Interviewer: The target is a GNAT family acetyltransferase from Gammaproteobacteria.

Target sequence: MNLEYRRATEQDYYFAFNLKKSAEYGPINAIFGWDEVLQQQMHAEEWAVGKPMLICIDGIAVGSYKIEINAGHIHFCRFFLLPEHQGRGIGSKVLNQLITLAKEKQLPCKLSHLQGNRVGELYARFGFVIDDCDSQFVYMSRQ

Starting minibinder: MKKKLFLTDKDKMILYHLAHYAEQFSEAVSAGDEELAEEKLAKLISFIDKNADYFVKFYKRVLSQ

A model of the two together, with the target as the first chain:
Amino acid sequence: MNLEYRRATEQDYYFAFNLKKSAEYGPINAIFGWDEVLQQQMHAEEWAVGKPMLICIDGIAVGSYKIEINAGHIHFCRFFLLPEHQGRGIGSKVLNQLITLAKEKQLPCKLSHLQGNRVGELYARFGFVIDDCDSQFVYMSRQ
Amino acid sequence: MKKKLFLTDKDKMILYHLAHYAEQFSEAVSAGDEELAEEKLAKLISFIDKNADYFVKFYKRVLSQ
Repeated sequence: MNLEYRRATEQDYYFAFNLKKSAEYGPINAIFGWDEVLQQQMHAEEWAVGKPMLICIDGIAVGSYKIEINAGHIHFCRFFLLPEHQGRGIGSKVLNQLITLAKEKQLPCKLSHLQGNRVGELYARFGFVIDDCDSQFVYMSRQ
Repeated sequence: MKKKLFLTDKDKMILYHLAHYAEQFSEAVSAGDEELAEEKLAKLISFIDKNADYFVKFYKRVLSQ
């Protein structure tokens, strides 16, 4: 397995939306109701702010993540993997890169995830703790 | 001295849905489609009601900044 990371380009726009939908359709639909037009608009706005990193196996994109460096913290978001690539340690390798970057920048990491998303277990194993939560979101940080 | 409003991921999710439902209502009104406008208004009100606690907390957070 040859795991590589690359910055998304405009050619990856459609793949990135389909990846988001694959990962988030269930939780978003259960909490808010899935509105395709709205989700496309949100994707376009997030894309204009900054493109994600793509997670590639043997040159083929299988996931994404996004790291935003803010004044007092690093925000980790848009972390998705196609279902057939989950459970293979890929998420652990991505989080190790995030933690290494956080050490280099001397900044804490912050993230959130929708309720019902099992990704929170992975975050907890990497030292993220819950700062707050509600019926829809869980907010976590790592010092 | 300029202070920016900080928005969490939940803030963005809720506010984008709110704006979307409000726009759907406005478009139905502009089109003169009274039945559709009633439908869109009901959906907007339902969304506000479902998330009422969030909007109260958000308003208080904005005032404290």

All structures and changes in binding are computed predictions, unconfirmed by measurement.

How does the binder fare in the first trial, D9M/Y16L?

Designer: The pair is computed to be unfavorable. Originally, binder Asp9 hydrogen-bonds to target His75 and Ser112, while binder Tyr16 lies against target Met42 and hydrogen-bonds to Glu45. Both polar groups are lost, but the variant cannot be placed reliably, so the cause is uncertain.

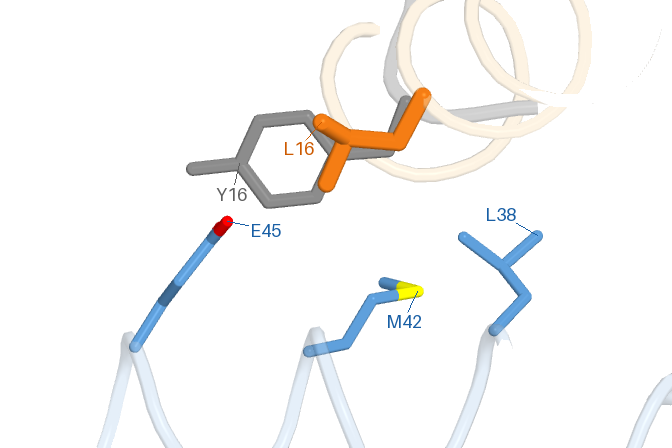
Y16L beside target Leu38, Met42 and Glu45, with the old side chain gray, the new one orange and target residues blue. Each close-up shows one of several predicted models, with close polar atoms joined by dashes; only those that persist from model to model count as bonds in the text.

Interviewer: What about I14V/K50A?

Designer: It comes out neutral, so the starting design remains the current lead. The smaller valine still reaches target Phe32. Binder Lys50's hydrogen bond to the target's Ile31 backbone disappears, apparently at little cost.

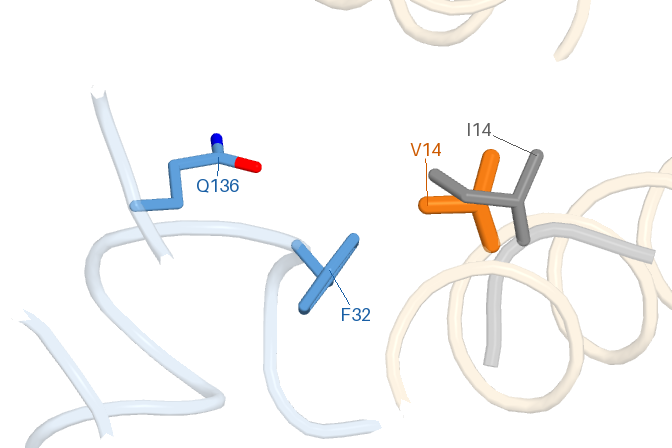
I14V near target Phe32 and Gln136.

Interviewer: And Y16F/H20F, on the first helix?

Designer: This is computed to be strongly favorable and becomes the current lead. Hydrogen bonds to target Glu45 and Asp35 give way to broader packing. Binder Phe16 meets target Leu38, Gln41, Met42 and Glu45, while binder Phe20 covers target Val37, Leu38 and Gln41. Nonpolar rings probably suit the hydrophobic side chains along this target helix.

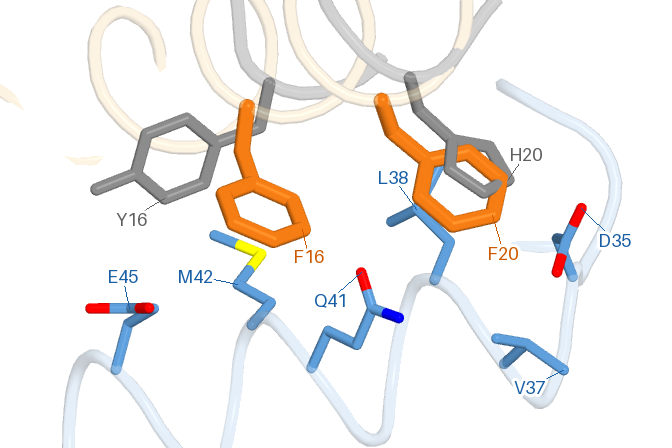
Y16F/H20F with target Asp35, Val37, Leu38, Gln41, Met42 and Glu45.

Interviewer: What does K10V/N51G do?

Designer: Its effect is computed to be unfavorable. Binder Lys10 forms a salt bridge with target Asp134 and rests against Phe137 and Tyr139; the short, uncharged valine keeps only Phe137. Glycine removes binder Asn51's hydrogen bond to target Gln136. The binder also shifts, rearranging other contacts, so no single loss can be blamed.

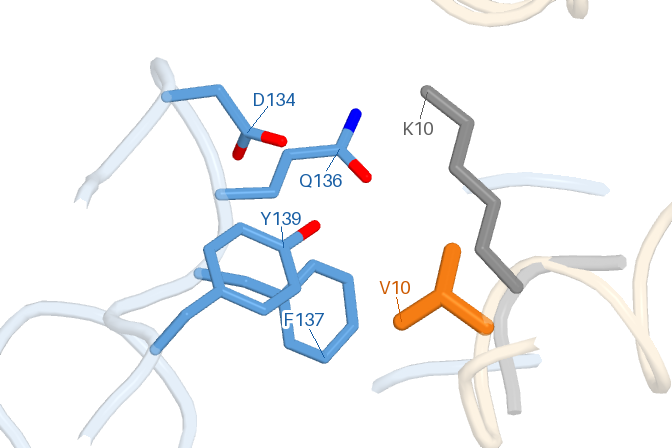
K10V among target Asp134, Gln136, Phe137 and Tyr139.

Interviewer: What happens with F16Y, which restores the tyrosine?

Designer: The reversal is computed to be unfavorable. The ring keeps target Met42 and Glu45 but loses Leu38 and Gln41, and binder Phe6 loses target His73. This isolates a benefit of phenylalanine at position 16, perhaps because a hydroxyl is awkward to accommodate there.

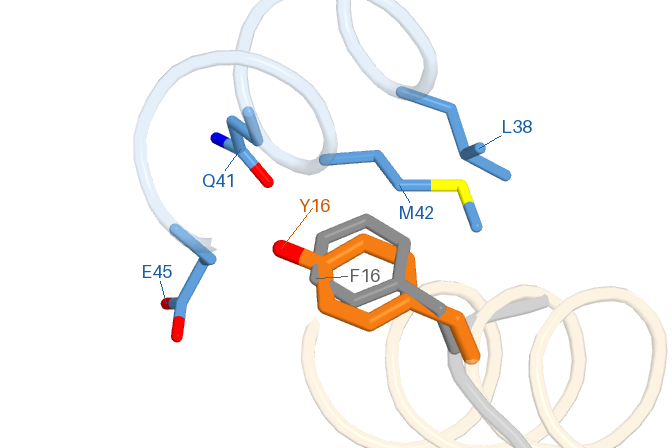
F16Y beside target Leu38, Gln41, Met42 and Glu45.

Interviewer: How about F6Q/M13P?

Designer: That is computed to be strongly unfavorable, with no dependable model of the complex. In the current lead, binder Phe6 reaches from a loop to target His73, and binder Met13 sits among target Ile28, Phe32 and Met42. Proline may disrupt the first helix, though losing the aromatic ring could also matter.

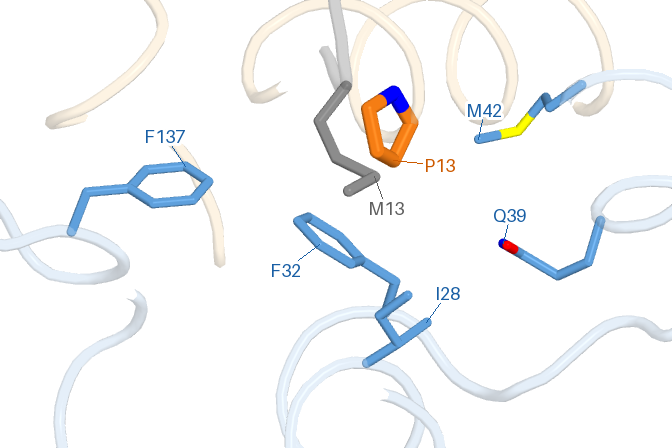
M13P near target Ile28, Phe32 and Met42.

Interviewer: What comes of K12E/F16L?

Designer: Together they are computed to be highly unfavorable, and the binder's placement becomes uncertain. Binder Lys12 only grazes target Met42 and Glu68, but a glutamate there could repel Glu68. Leucine may also cover less of the target helix than binder Phe16 does.

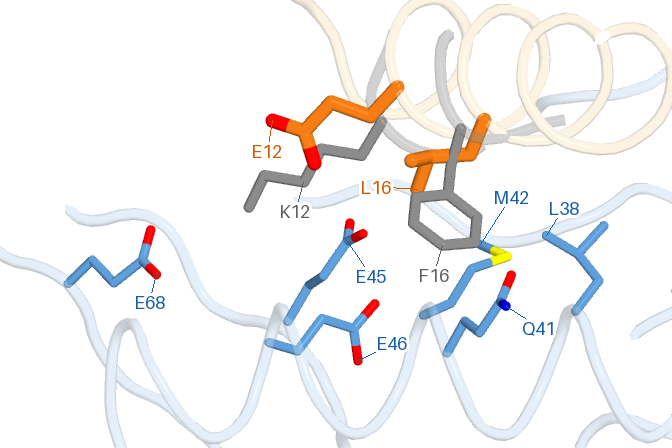
K12E/F16L with target Leu38, Met42, Glu45 and Glu68.

Interviewer: And H17L/F20L?

Designer: This trial too is computed to be strongly unfavorable. Binder His17 normally contacts target Phe32 and Leu38, next to the patch under binder Phe20. Branched leucines may fit less well than flat rings, but there is no trustworthy bound structure to show it.

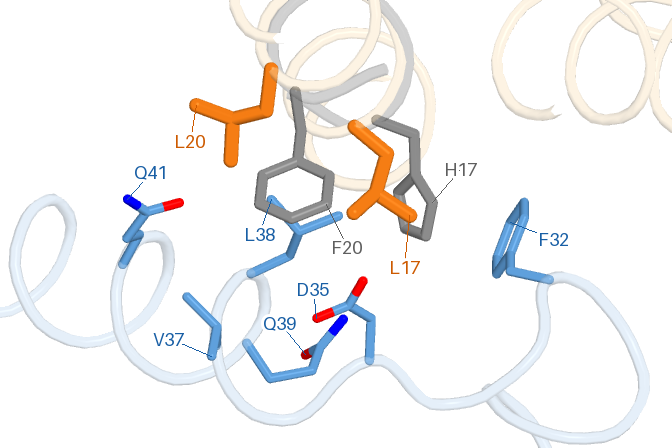
H17L/F20L near target Phe32, Val37, Leu38 and Gln41.

Interviewer: Where does D9N/K12A land?

Designer: It is computed to be very unfavorable, which the contacts do not readily explain. Binder Asn9 keeps the hydrogen bond to target Ser112 and adds contact with Phe137, while binder Ala12 still brushes target Met42. Each substitution removes a charge, so electrostatics may be involved.

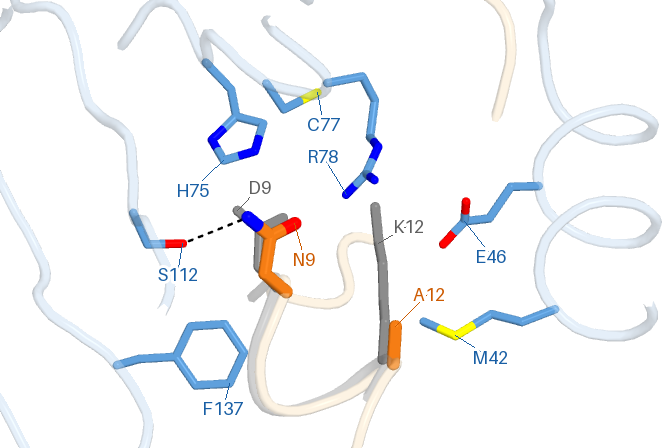
D9N/K12A with target Met42, His75, Ser112 and Phe137.

Interviewer: What about H17M alone?

Designer: Methionine is computed to be favorable and joins the current lead. It keeps histidine's contacts with target Phe32 and Leu38 and also reaches Met42, although binder Met13 loses that partner. A flexible, nonpolar chain plausibly adapts better to this hydrophobic cluster.

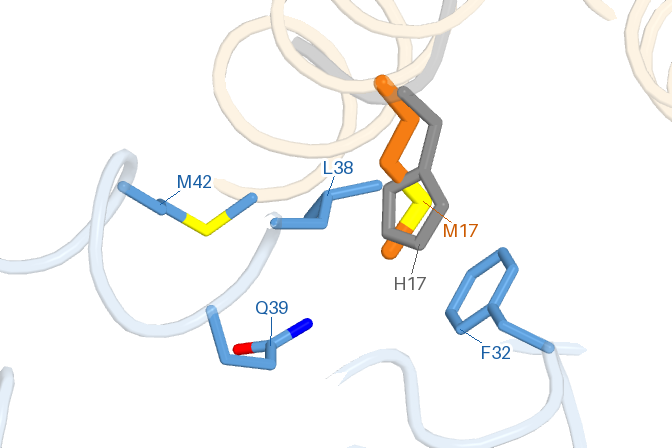
H17M among target Phe32, Leu38, Gln39 and Met42.

Interviewer: How does F6W/T8N fare, in the loop before the first helix?

Designer: The pair is computed to be favorable, and both are carried forward. Binder Trp6 spans target His73 and His75, where phenylalanine met only His73. Binder Asn8 retains just a trace of threonine's contact with target Tyr139. The larger ring is a plausible explanation, but neither substitution is tested alone.

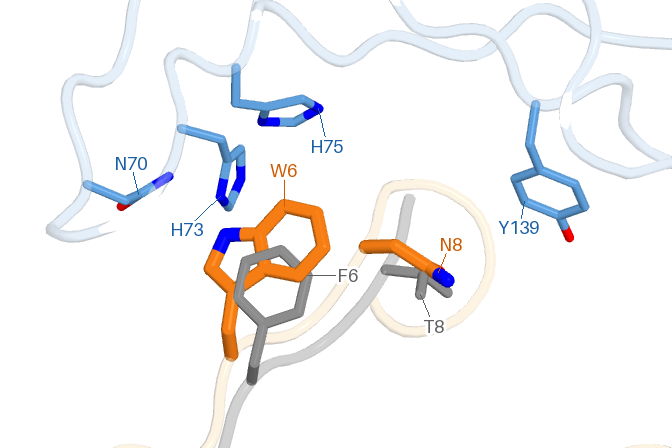
F6W/T8N beside target Asn70, His73, His75 and Tyr139.

Interviewer: And E34L/N51E, on the second helix?

Designer: The computed effect is neutral, leaving the current lead unchanged. Binder position 34 has no persistent target contact either way, and binder Glu51 hydrogen-bonds to target Gln136 as asparagine did. A few contacts change around binder Met13 and Phe16, with no evident net effect.

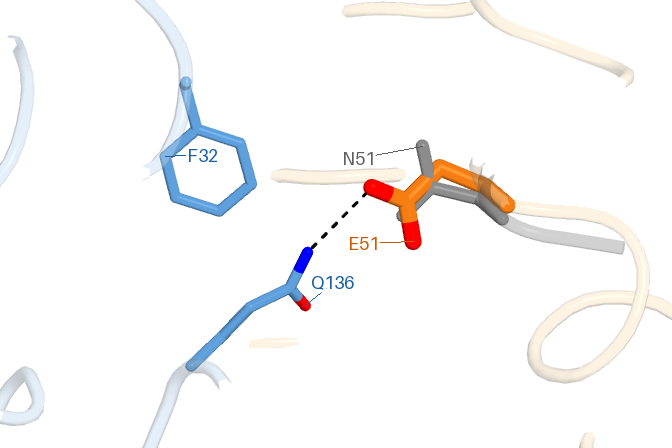
N51E near target Phe32 and Gln136.

Interviewer: What is the result for K4M/D9N?

Designer: It is computed to be strongly unfavorable, though the contacts look unchanged. Binder Asn9 retains the hydrogen bonds to target His75 and Ser112, and binder position 4 has no lasting target partner before or after. Both trials containing D9N fare badly, suggesting that aspartate's charge matters, although each includes a second substitution.

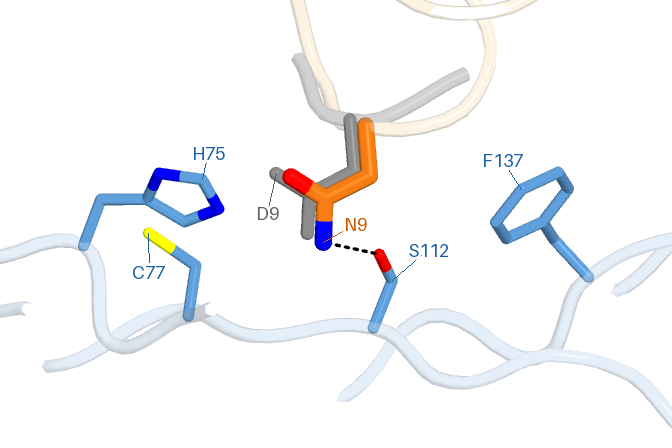
D9N with target His75, Cys77, Ser112 and Phe137.

Interviewer: What does K10Y/I14Q bring?

Designer: A change computed to be highly unfavorable. Binder Tyr10 lies against target Ser112, His113, Leu114 and Phe137, giving up lysine's salt bridge to Asp134 and hydrogen bond to Gln136. The binder's polar Gln14 only skims target Phe32, where isoleucine rested, and binder Asp9 loses its bond to target His75. The new packing apparently cannot offset these losses.

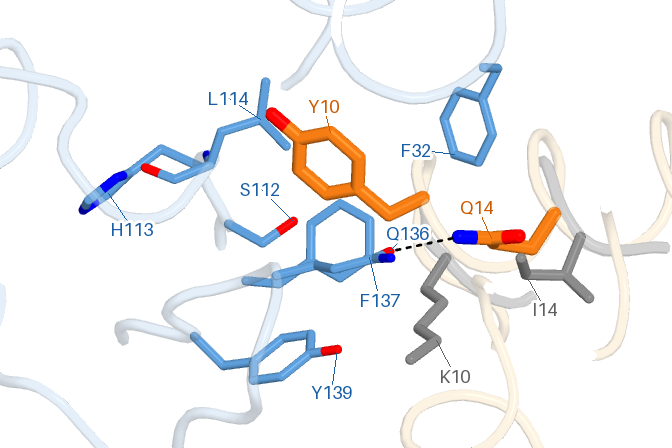
K10Y/I14Q among target Phe32, Ser112, Leu114, Gln136 and Phe137.

Interviewer: How about F16M/F20R?

Designer: These are computed to be very unfavorable together. Binder Met16 loses target Leu38. Binder Arg20 gains a salt bridge with target Asp35 but loses Gln41, and the current lead's salt bridge between binder Lys12 and target Glu68 disappears. A new charge pair seems a poor exchange for the aromatic packing.

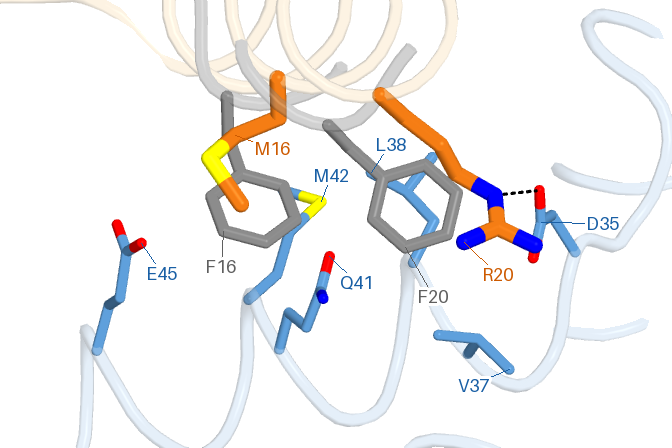
F16M/F20R beside target Asp35, Val37, Leu38, Gln41 and Met42.

Interviewer: And K12Y/F16L?

Designer: That combination is computed to be strongly unfavorable. Binder Tyr12 cannot form the salt bridge to target Glu68 and makes only glancing contact with Glu45 and Glu46. Binder Leu16 keeps target Met42 and Glu45 but misses Leu38 and Gln41. Either loss could contribute.

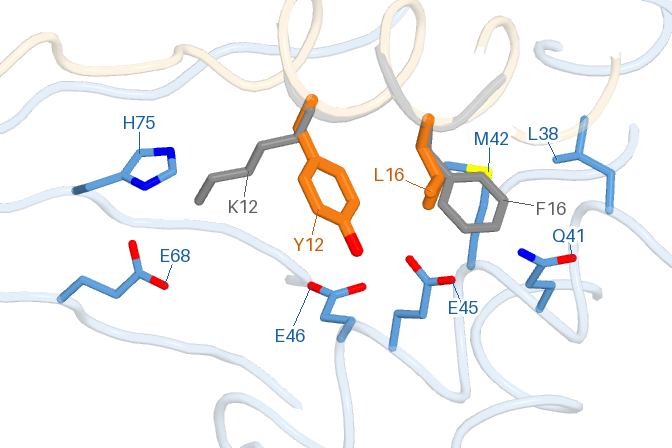
K12Y/F16L with target Leu38, Gln41, Met42, Glu45 and Glu68.

Interviewer: Which design is best overall?

Designer: The one carrying F6W/T8N/Y16F/H17M/H20F. It is computed to be far more favorable than the start, with a confidently modelled interface.

Final sequence: MKKKLWLNDKDKMILFMLAFYAEQFSEAVSAGDEELAEEKLAKLISFIDKNADYFVKFYKRVLSQ

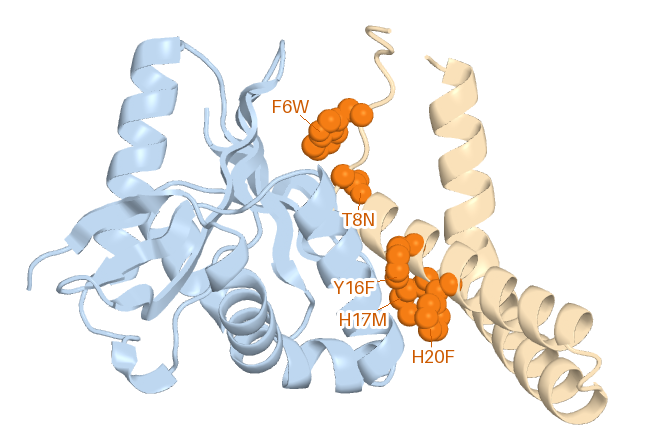
The final complex, with the target pale blue, the binder pale orange and side chains that differ from the start as orange spheres.

Interviewer: What does this target want from a binder?

Designer: The predictions favor a nonpolar face on the binder's first helix. Phenylalanines at 16 and 20 cover the target helix from Val37 to Glu45, methionine at 17 spans target Phe32 and Leu38, and binder Met13 and Ile14 also meet Phe32. In the loop, they favor tryptophan at 6 against target His73 and His75, at least alongside asparagine at 8.

Around that face, they favor keeping charged residues: binder Asp9 for target His75 and Ser112, binder Lys10 for target Asp134, and binder Lys12 for target Glu68. Binder positions 34, 50 and 51 appear more tolerant.

The predictions argue against tyrosine at 16. From paired substitutions, and so less certainly, they also argue against removing those charges, replacing either phenylalanine, or putting proline at 13 or glutamine at 14.